The problem at this site is one of mixed chemistry. The target is the ferrous iron transporter FeoA-like domain-containing protein from Bacteria, and the binder is a nanobody. Target residues F26, F27 and F30 offer a greasy, aromatic helical surface. Beside it, strand residues I48, I56, A57 and V58 add further nonpolar area, and loop residues P44 and P46 form a proline edge. Set among these are polar and charged groups: Q54, E55 and R51. A binder has to cover the nonpolar surface while giving the polar groups suitable partners.

Target: MVSLVEIKVGQRVEILDFIDSTVSRFFSCFGIEKGQQITCIAKPGPVIIQRNQQEIAVGRDLSKQIYVKVI

Starting binder: QVQLQESGGGLVQTGGSLRLSCKASGRTSGTNYMAWSRQAPGKQREFVASIRRSGGRTYYSGSVKGRFTVSRDNAKETVYLQMNDLKPEDSAVYYCAASRYLVIGDYTGLGTYWGRGTQVTVSS

This is the structural model for those sequences.
């Protein structure tokens, strides 16, 4: 289990958990939830993830608060 | 190169309403989202609302959901933020952004353009 900020470009990961319920509810506003598989496509500062056809920029501080596993 | 100009800020009493506008000009074809963020003195900039240019899907922070509505007029290259039931904690500089990505959290980098901001002050 690592945080989203730690993954490398090209890695595919599954969202395992969030640091707390406040962070979980915040990400749920964007449809980002436990069990989803995402790919890191770039890290120009934020972590750029791809979920299906959607590219999402997650700020570096928030990326530390999402726990994932590399798959 | 995208230029963004916010307008519509001002002083309003608690419970009141304001409508913010953000007009985009320049090369807008690569910007898939328009968004509103805000920053109060001494606080970090926080996400308020976002709208996808195609399809019009909207996203709201929990603190404004049900009170604020983001909308767009693609013909005018303008996005709006209708703010109802305003509270003192809504006082902030409101920034418009245009970006390729759906931006979550504070973000600076290539593909994101910001306006200069418009002040909203909600009095007791």
């Amino acid at each position: 289990m690592v945080s989203l900020v730690e993954i490398k470009v090209g890695q595919r990961v599954e969202i395992l958990d969030f640091i707390d319920s406040t962070v979980s509810r915040f990400f749920s506003c964007f449809g980002i939830e436990k069990g989803q598989q995402i790919t890191c496509i770039a890290k120009p500062g934020p972590v750029i993830i791809q979920r299906n056809q959607q590219e999402i920029a997650v700020g570096r501080d928030l990326s530390k608060q999402i726990y994932v596993k590399v798959i | 190169q995208v230029q963004l100009q916010e307008s519509g800020g001002g002083l309003v009493q608690t419970g009141g309403s304001l409508r913010l506008s953000c007009k985009a000009s320049g090369r807008t074809s690569g910007t898939n989202y328009m968004a509103w963020s805000r920053q109060a003195p001494g606080k970090q900039r926080e996400f308020v609302a976002s709208i996808r240019r195609s399809g019009g899907r909207t996203y709201y922070s929990g603190s404004v959901k049900g009170r604020f509505t983001v909308s767009r007029d693609n013909a005018k290259e303008t996005v709006y933020l209708q703010m109802n039931d305003l509270k003192p904690e809504d006082s902030a500089v409101y920034y418009c952004a245009a970006s390729r990505y759906l931006v979550i959290g504070d973000y600076t980098g290539l593909g994101t353009y910001w306006g200069r901001g418009t002040q909203v002050t909600v009095s007791s």

All structures and outcomes described here are computed predictions; none has been measured at the bench. Binder residues are numbered sequentially along the chain, not by an antibody scheme.

In the starting model, most contacts come from CDR3. Binder R100 forms a salt bridge with target E55, Y101 lies against I48, E55 and A57, and L102 covers I56. The backbones of L102 and I104 pair with the target strand, while the I104 side chain reaches F26, F27, F30 and I56. Y107 rests on P46. Outside CDR3, framework F47 and CDR2 Y59 both cover F30, and Y59 also hydrogen-bonds to Q54. Each round below applies its edits to the parent sequence, meaning the best design so far.

## Round 1: Y33F

Following Y33F, predicted binding to the target is reduced, and the parent sequence is kept. Residue 33 lies in CDR1 of the binder, where the tyrosine makes only marginal contact with target Q54. The model does not place the phenylalanine with confidence. The edit removes just the hydroxyl group, so a plausible inference is that a polar group is useful near the polar side chain of Q54.

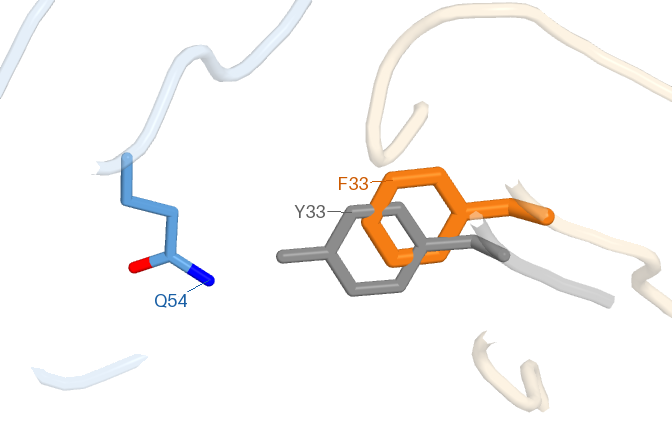
Y33F in the binder, with the old side chain in gray, the new one in orange and target residue Q54 in blue. In every panel, a dashed line is a polar contact in that particular model; the text goes by what most predictions agree on, which may be fewer bonds.

## Round 2: Y107D

In the Y107D variant, the predicted interaction with the target is greatly strengthened, and the edit is carried forward. Residue 107 sits late in CDR3. The parent tyrosine rests on target P46; the aspartate only grazes that proline. The edit therefore trades an aromatic contact for a small, negatively charged side chain that does little at the interface. The listed contacts do not explain why this should help, and the gain is best treated as unexplained.

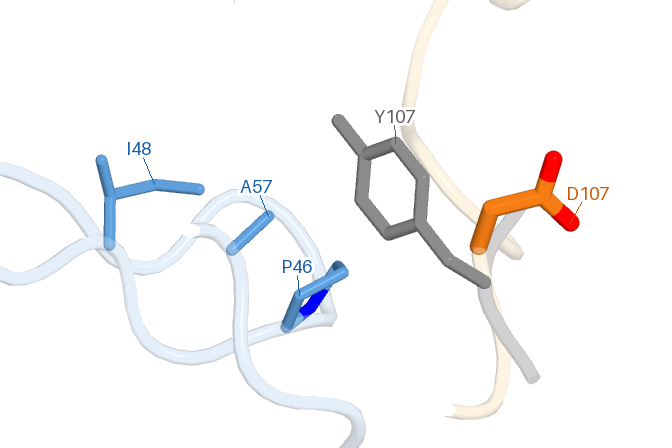
Y107D in the binder, shown with target residues P46, I48 and A57.

## Round 3: Y101N

Entry for Y101N; relative to the parent sequence, predicted binding deteriorates sharply, and the edit is dropped. In the parent, CDR3 residue Y101 covers target residues I48, E55 and A57. The position of N101 is left uncertain by the model, so none of those contacts can be relied on. Asparagine is much smaller than tyrosine and more polar than its ring, which probably leaves it unable to cover the nonpolar I48 and A57.

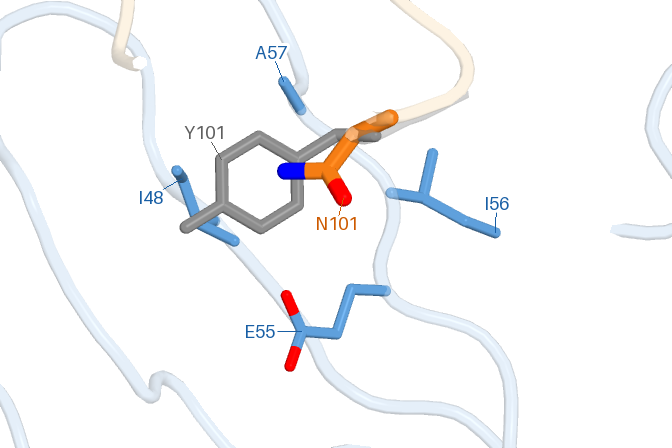
Y101N in the binder, shown with target residues I48, E55, I56 and A57.

## Round 4: D107F/T108N

D107F/T108N in the binder is expected to lower affinity for the target by a wide margin, so D107 and T108 stay. F107 does recover packing against target P46, which D107 had only grazed. T108, which had slight contact with G45 and P46, becomes an asparagine with no lasting contact. Elsewhere in CDR3, L110 loses its hold on P46. One proline contact is thus exchanged for another, which does not account for so large a drop, and the two edits cannot be separated.

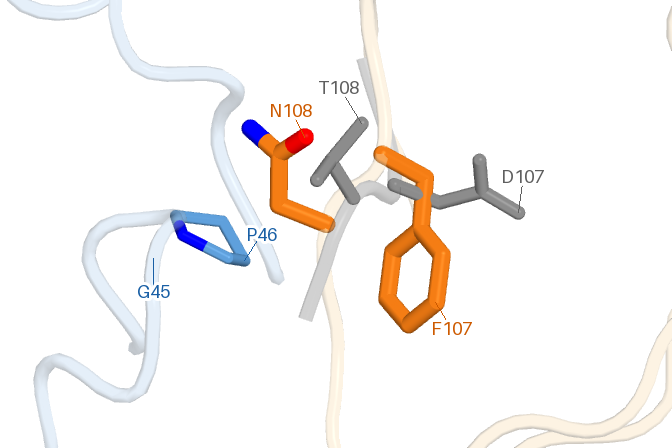
D107F/T108N in the binder, shown with target residues G45 and P46.

## Round 5: T31I/Y101R/D107F/T108N

Following T31I/Y101R/D107F/T108N, modelled binding to the target is enhanced, and all four edits enter the parent sequence. The last two are those of the previous round, now joined by T31I in CDR1 and Y101R in CDR3. R101 keeps its packing on target I48 and E55 and adds a salt bridge with E55, though it gives up A57. F107 now covers P46, A57 and G59, and L110 gains P44, while I104 loses V58. I31, like T31, has no steady contact. The positive charge of R101 opposite the negative E55 is a likely contributor, but T31I arrives with it, so the credit stays shared.

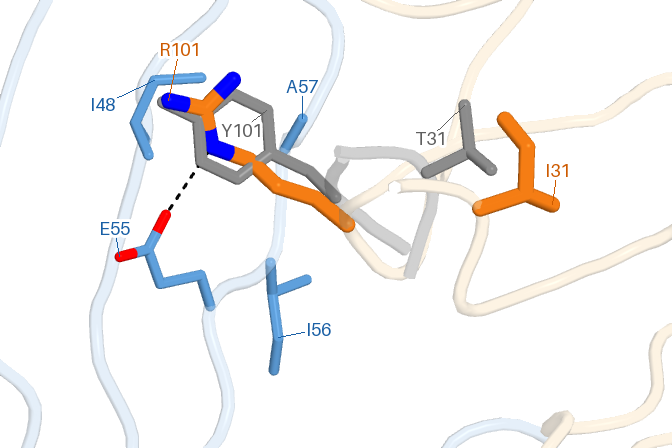
T31I/Y101R in the binder, shown with target residues I48, E55, I56 and A57.

## Round 6: Y33N/L102I/G105S/L110I

In the Y33N/L102I/G105S/L110I variant, the predicted interaction with the target is severely weakened, and the parent sequence stands. There, Y33 now hydrogen-bonds to target Q54, L102 packs on F30 and I56 while its backbone pairs with E55 and A57, G105 lies near L62, and L110 covers P44 and P46. After the edits, none of the four new residues is placed reliably. Asparagine is shorter than tyrosine and may not reach Q54, but with four changes at once no single one can be blamed.

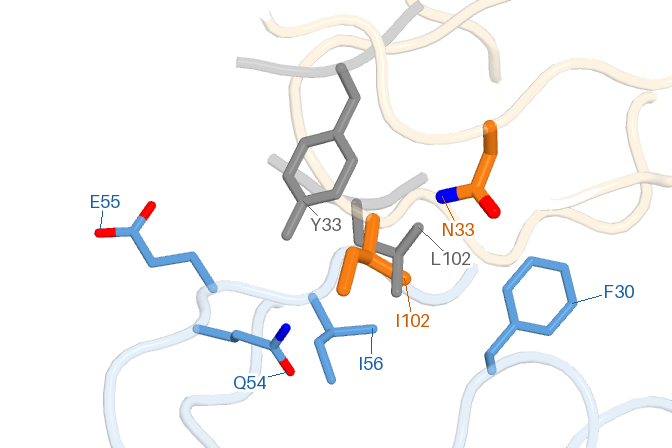
Y33N/L102I in the binder, shown with target residues F30, Q54, E55 and I56.

## Round 7: L102I/F107Y

Entry for L102I/F107Y; relative to the parent sequence, predicted binding deteriorates strongly, and neither edit is kept. Both lie in CDR3. L102 fills space against target F30 and I56, and F107 covers P46, A57 and G59; the model loses confidence in both replacements. Isoleucine is as nonpolar as leucine but branches closer to the backbone, so shape rather than greasiness may matter at 102. The tyrosine at 107 could equally be responsible, since its added hydroxyl would have to fit among nonpolar neighbours.

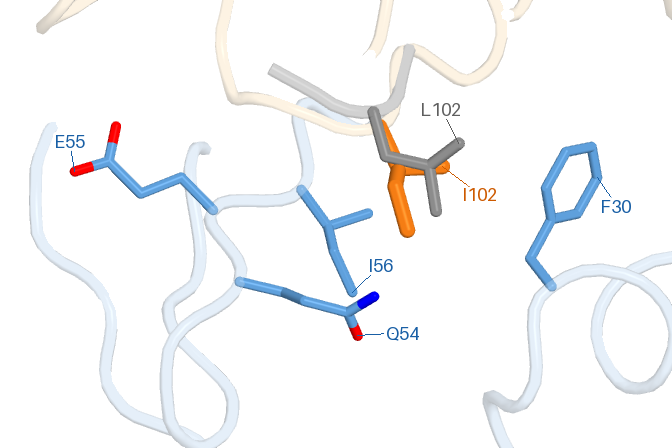
L102I in the binder, shown with target residues F30, Q54, E55 and I56.

## Round 8: Y59L/F107W

Y59L/F107W in the binder is expected to lower affinity for the target substantially, and the parent sequence is unchanged. Y59, in CDR2, does two jobs: it packs on target F30 and hydrogen-bonds to Q54. Leucine can be nonpolar but cannot make that hydrogen bond, which is one likely cost. In CDR3, tryptophan replaces a phenylalanine that covers P46, A57 and G59. Neither new side chain has a dependable position, and the pair does not reveal which edit does more harm.

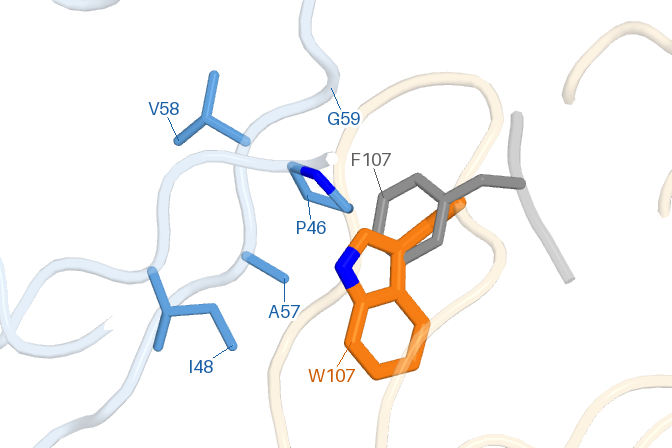
F107W in the binder, shown with target residues P46, I48, A57, V58 and G59.

## Round 9: R100E/R101Y/L102K/L110K

Following R100E/R101Y/L102K/L110K, computed binding to the target is heavily reduced, and all four edits are set aside. The parent's R100 and R101 both form salt bridges with target E55, while L102 and L110 cover nonpolar ground at F30 and I56 and at P44 and P46. None of the replacements is confidently placed. R100E brings a negative charge to a position that faced negative E55, a probable source of repulsion, though its share of the loss cannot be isolated.

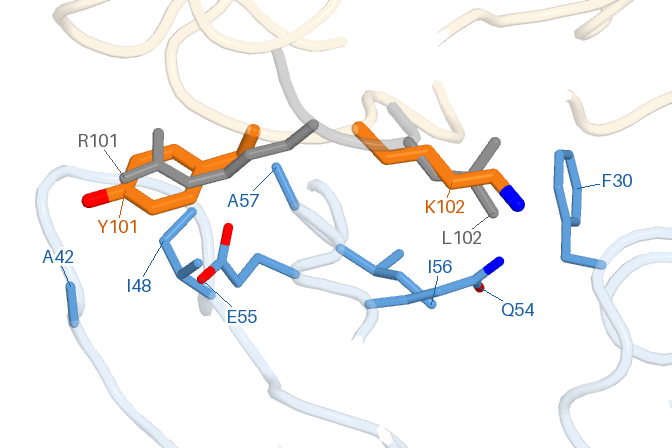
R101Y/L102K in the binder, shown with target residues F30, A42, I48, Q54, E55, I56 and A57.

## Round 10: Y33Q/R101L

In the Y33Q/R101L variant, the predicted interaction with the target is markedly weakened, and the parent sequence remains in place. Y33 had hydrogen-bonded to target Q54, and R101 had packed on I48 and E55 while pairing its charge with E55. Both contacts become uncertain. Leucine could still suit I48, but it carries no charge to answer E55, which likely matters here. The glutamine at 33 changes at the same time, so the cause remains open.

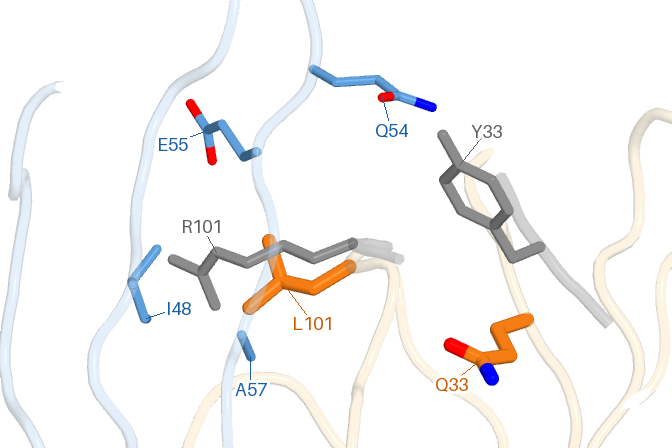
Y33Q/R101L in the binder, shown with target residues I48, Q54, E55 and A57.

## Round 11: Y59F

Entry for Y59F; relative to the parent sequence, predicted binding deteriorates by a large margin, and Y59 is retained. This CDR2 edit stands alone, so the effect belongs to it. Phenylalanine keeps the aromatic ring that could cover target F30 but lacks the hydroxyl, and with it the hydrogen bond to Q54. The model no longer places the side chain with confidence. The inference is that the ring alone is not enough at this position.

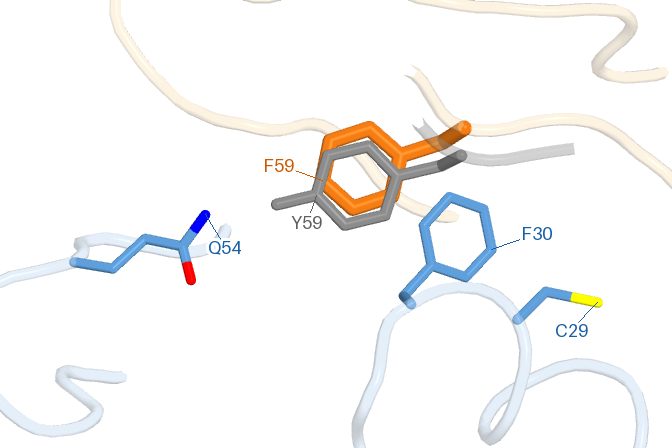
Y59F in the binder, shown with target residues C29, F30 and Q54.

## Round 12: L110I

L110I in the binder is expected to lower affinity for the target, a plain loss rather than a drastic one, and L110 is kept. In the parent, this CDR3 leucine packs on target P44 and P46. The isoleucine holds neither contact steadily. The two side chains are equally greasy and similar in size, so the difference probably lies in shape: isoleucine branches nearer the backbone and may cover the prolines less well.

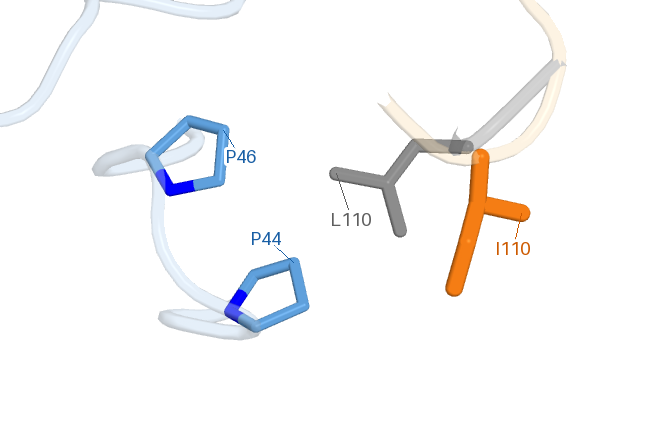
L110I in the binder, shown with target residues P44 and P46.

## Round 13: V103I/D106H

Following V103I/D106H, predicted binding to the target is enhanced, and both edits join the parent sequence. Within CDR3, residue 103 has only slight contact with target F30 and A57 before and after, and residue 106 has no lasting contact in either form. The visible changes are at their neighbours: R101 regains packing on A57, and I104 regains V58. The edits may act indirectly by helping the loop settle, but the contacts do not show how, or which edit matters.

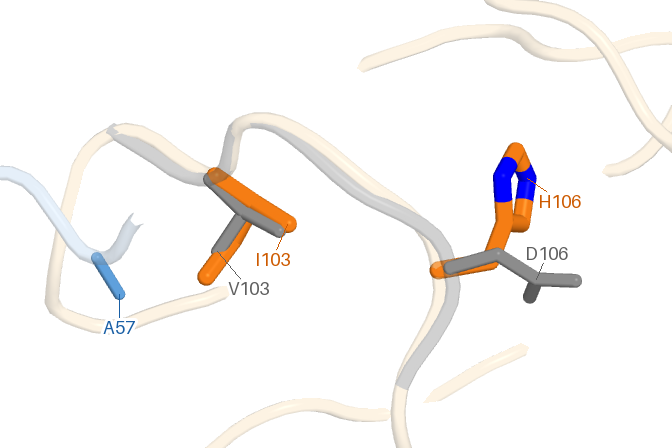
V103I/D106H in the binder, shown with target residue A57.

## Round 14: R100L/L110W

In the R100L/L110W variant, the predicted interaction with the target is greatly weakened, and the parent sequence is kept. L100 has no steady contact where R100 had a salt bridge with target E55. W110 still packs on P44 but loses P46, and I104 loses V58. Replacing a positive side chain with a neutral one opposite E55 is a reasonable explanation for part of the loss; the tryptophan may account for the rest.

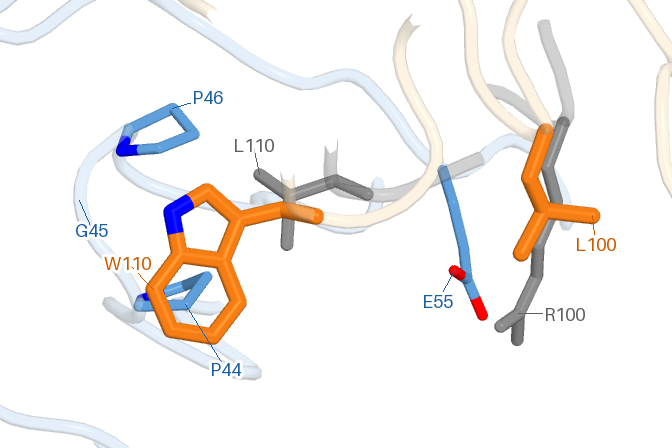
R100L/L110W in the binder, shown with target residues P44, G45, P46 and E55.

## Round 15: Y59D/R101F/L102Y/L110G

Entry for Y59D/R101F/L102Y/L110G; relative to the parent sequence, predicted binding deteriorates severely, and no edit is retained. The four parent residues together cover target F30, I48, I56, A57, P44 and P46, and also engage Q54 and E55. None of the new residues has a trustworthy position. Glycine at 110 has no side chain with which to cover the prolines, a likely cost, but the other three edits may cost as much or more.

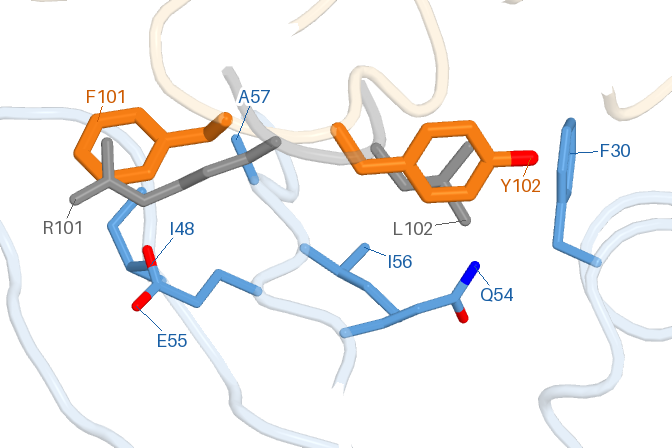
R101F/L102Y in the binder, shown with target residues F30, I48, Q54, E55, I56 and A57.

## Round 16: Y59F/L102T

Y59F/L102T in the binder is expected to lower affinity for the target by a large amount, and the parent sequence holds. Y59F is already predicted to be very costly alone, so this pair says little about L102T by itself. L102 packs on target F30 and I56; threonine is smaller and more polar, which probably suits that nonpolar pair less well. Both new side chains are poorly defined in the model.

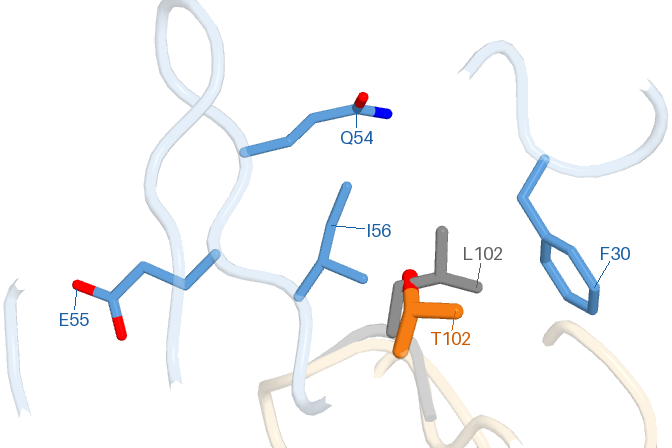
L102T in the binder, shown with target residues F30, Q54, E55 and I56.

## Round 17: L102N

Following L102N, modelled binding to the target is drastically reduced, and L102 stays. Here the position is tested alone. The leucine side chain packs on target F30 and I56, while its backbone hydrogen-bonds with E55 and A57. With asparagine, the model is unsure of the whole arrangement at this residue. A polar side chain facing two nonpolar ones is the likely problem.

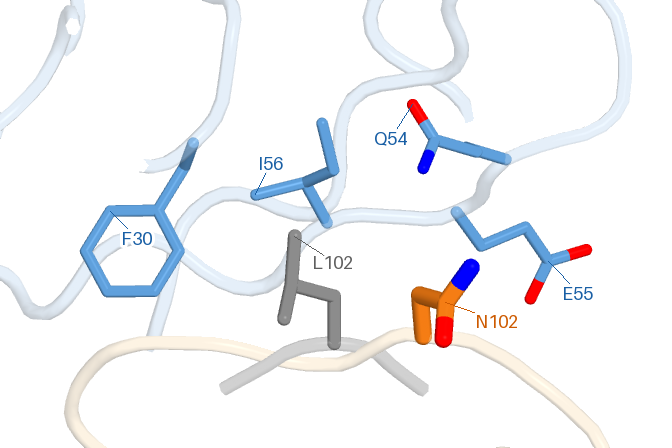
L102N in the binder, shown with target residues F30, Q54, E55 and I56.

## Round 18: R101Q/L102M/I104F/F107W

In the R101Q/L102M/I104F/F107W variant, the predicted interaction with the target is profoundly weakened, and the parent sequence is unchanged. I104 is the most broadly buried of the four, packing on target F26, F27, F30, I56 and V58 while its backbone pairs with A57 and G59. Phenylalanine is bulkier and may not fit that space. R101Q also removes the charge facing E55. No replacement is placed with confidence, and the edits cannot be told apart.

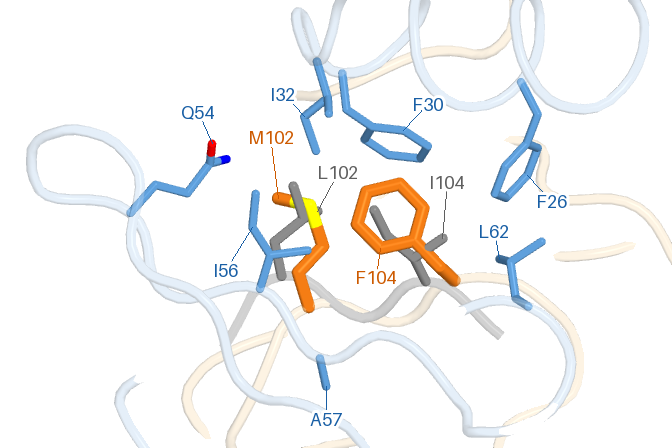
L102M/I104F in the binder, shown with target residues F26, F30, I32, Q54, I56, A57 and L62.

## The final design

The best design overall is the parent sequence left by V103I/D106H. It differs from the start by T31I, Y101R, V103I, D106H, Y107F and T108N, and its predicted binding is far better.

Final binder: QVQLQESGGGLVQTGGSLRLSCKASGRTSGINYMAWSRQAPGKQREFVASIRRSGGRTYYSGSVKGRFTVSRDNAKETVYLQMNDLKPEDSAVYYCAASRRLIIGHFNGLGTYWGRGTQVTVSS

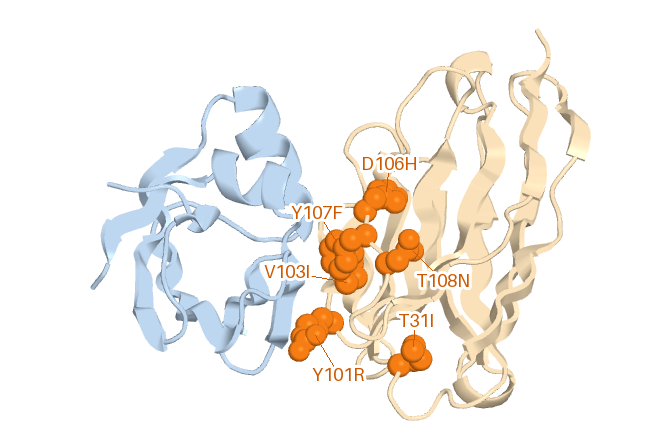
The whole final complex, with the target in pale blue, the binder in pale orange and the side chains that differ from the start as orange spheres.

## What this target wants from a binder

The predictions favor a CDR3 that alternates charge and grease. At 100 and 101, arginines suit target E55. Every replacement tried for either in the later parents comes with a large predicted loss, though always alongside other edits. At 102, leucine is favored against F30 and I56; asparagine alone is very costly, and isoleucine, lysine, tyrosine, threonine and methionine all fail in combinations. I104 covers the widest nonpolar area, and its one replacement, phenylalanine, fares badly in company. L110 suits P44 and P46, where even isoleucine alone is predicted to be worse.

In CDR2, Y59 needs both its ring for F30 and its hydroxyl for Q54. Tyrosine is likewise favored at 33, near Q54. F47 also covers F30, but it is never varied.

Position 107 depends on context: aspartate beats tyrosine early, phenylalanine fails with T108N alone, yet the same pair belongs to a better design once T31I and Y101R are present. The things to avoid are polar side chains against F30 and I56, lost positive charge opposite E55, and aromatic rings without the hydroxyl that Q54 favors. One untested concern remains: binder R57 sits close to target R51, and like charges repel.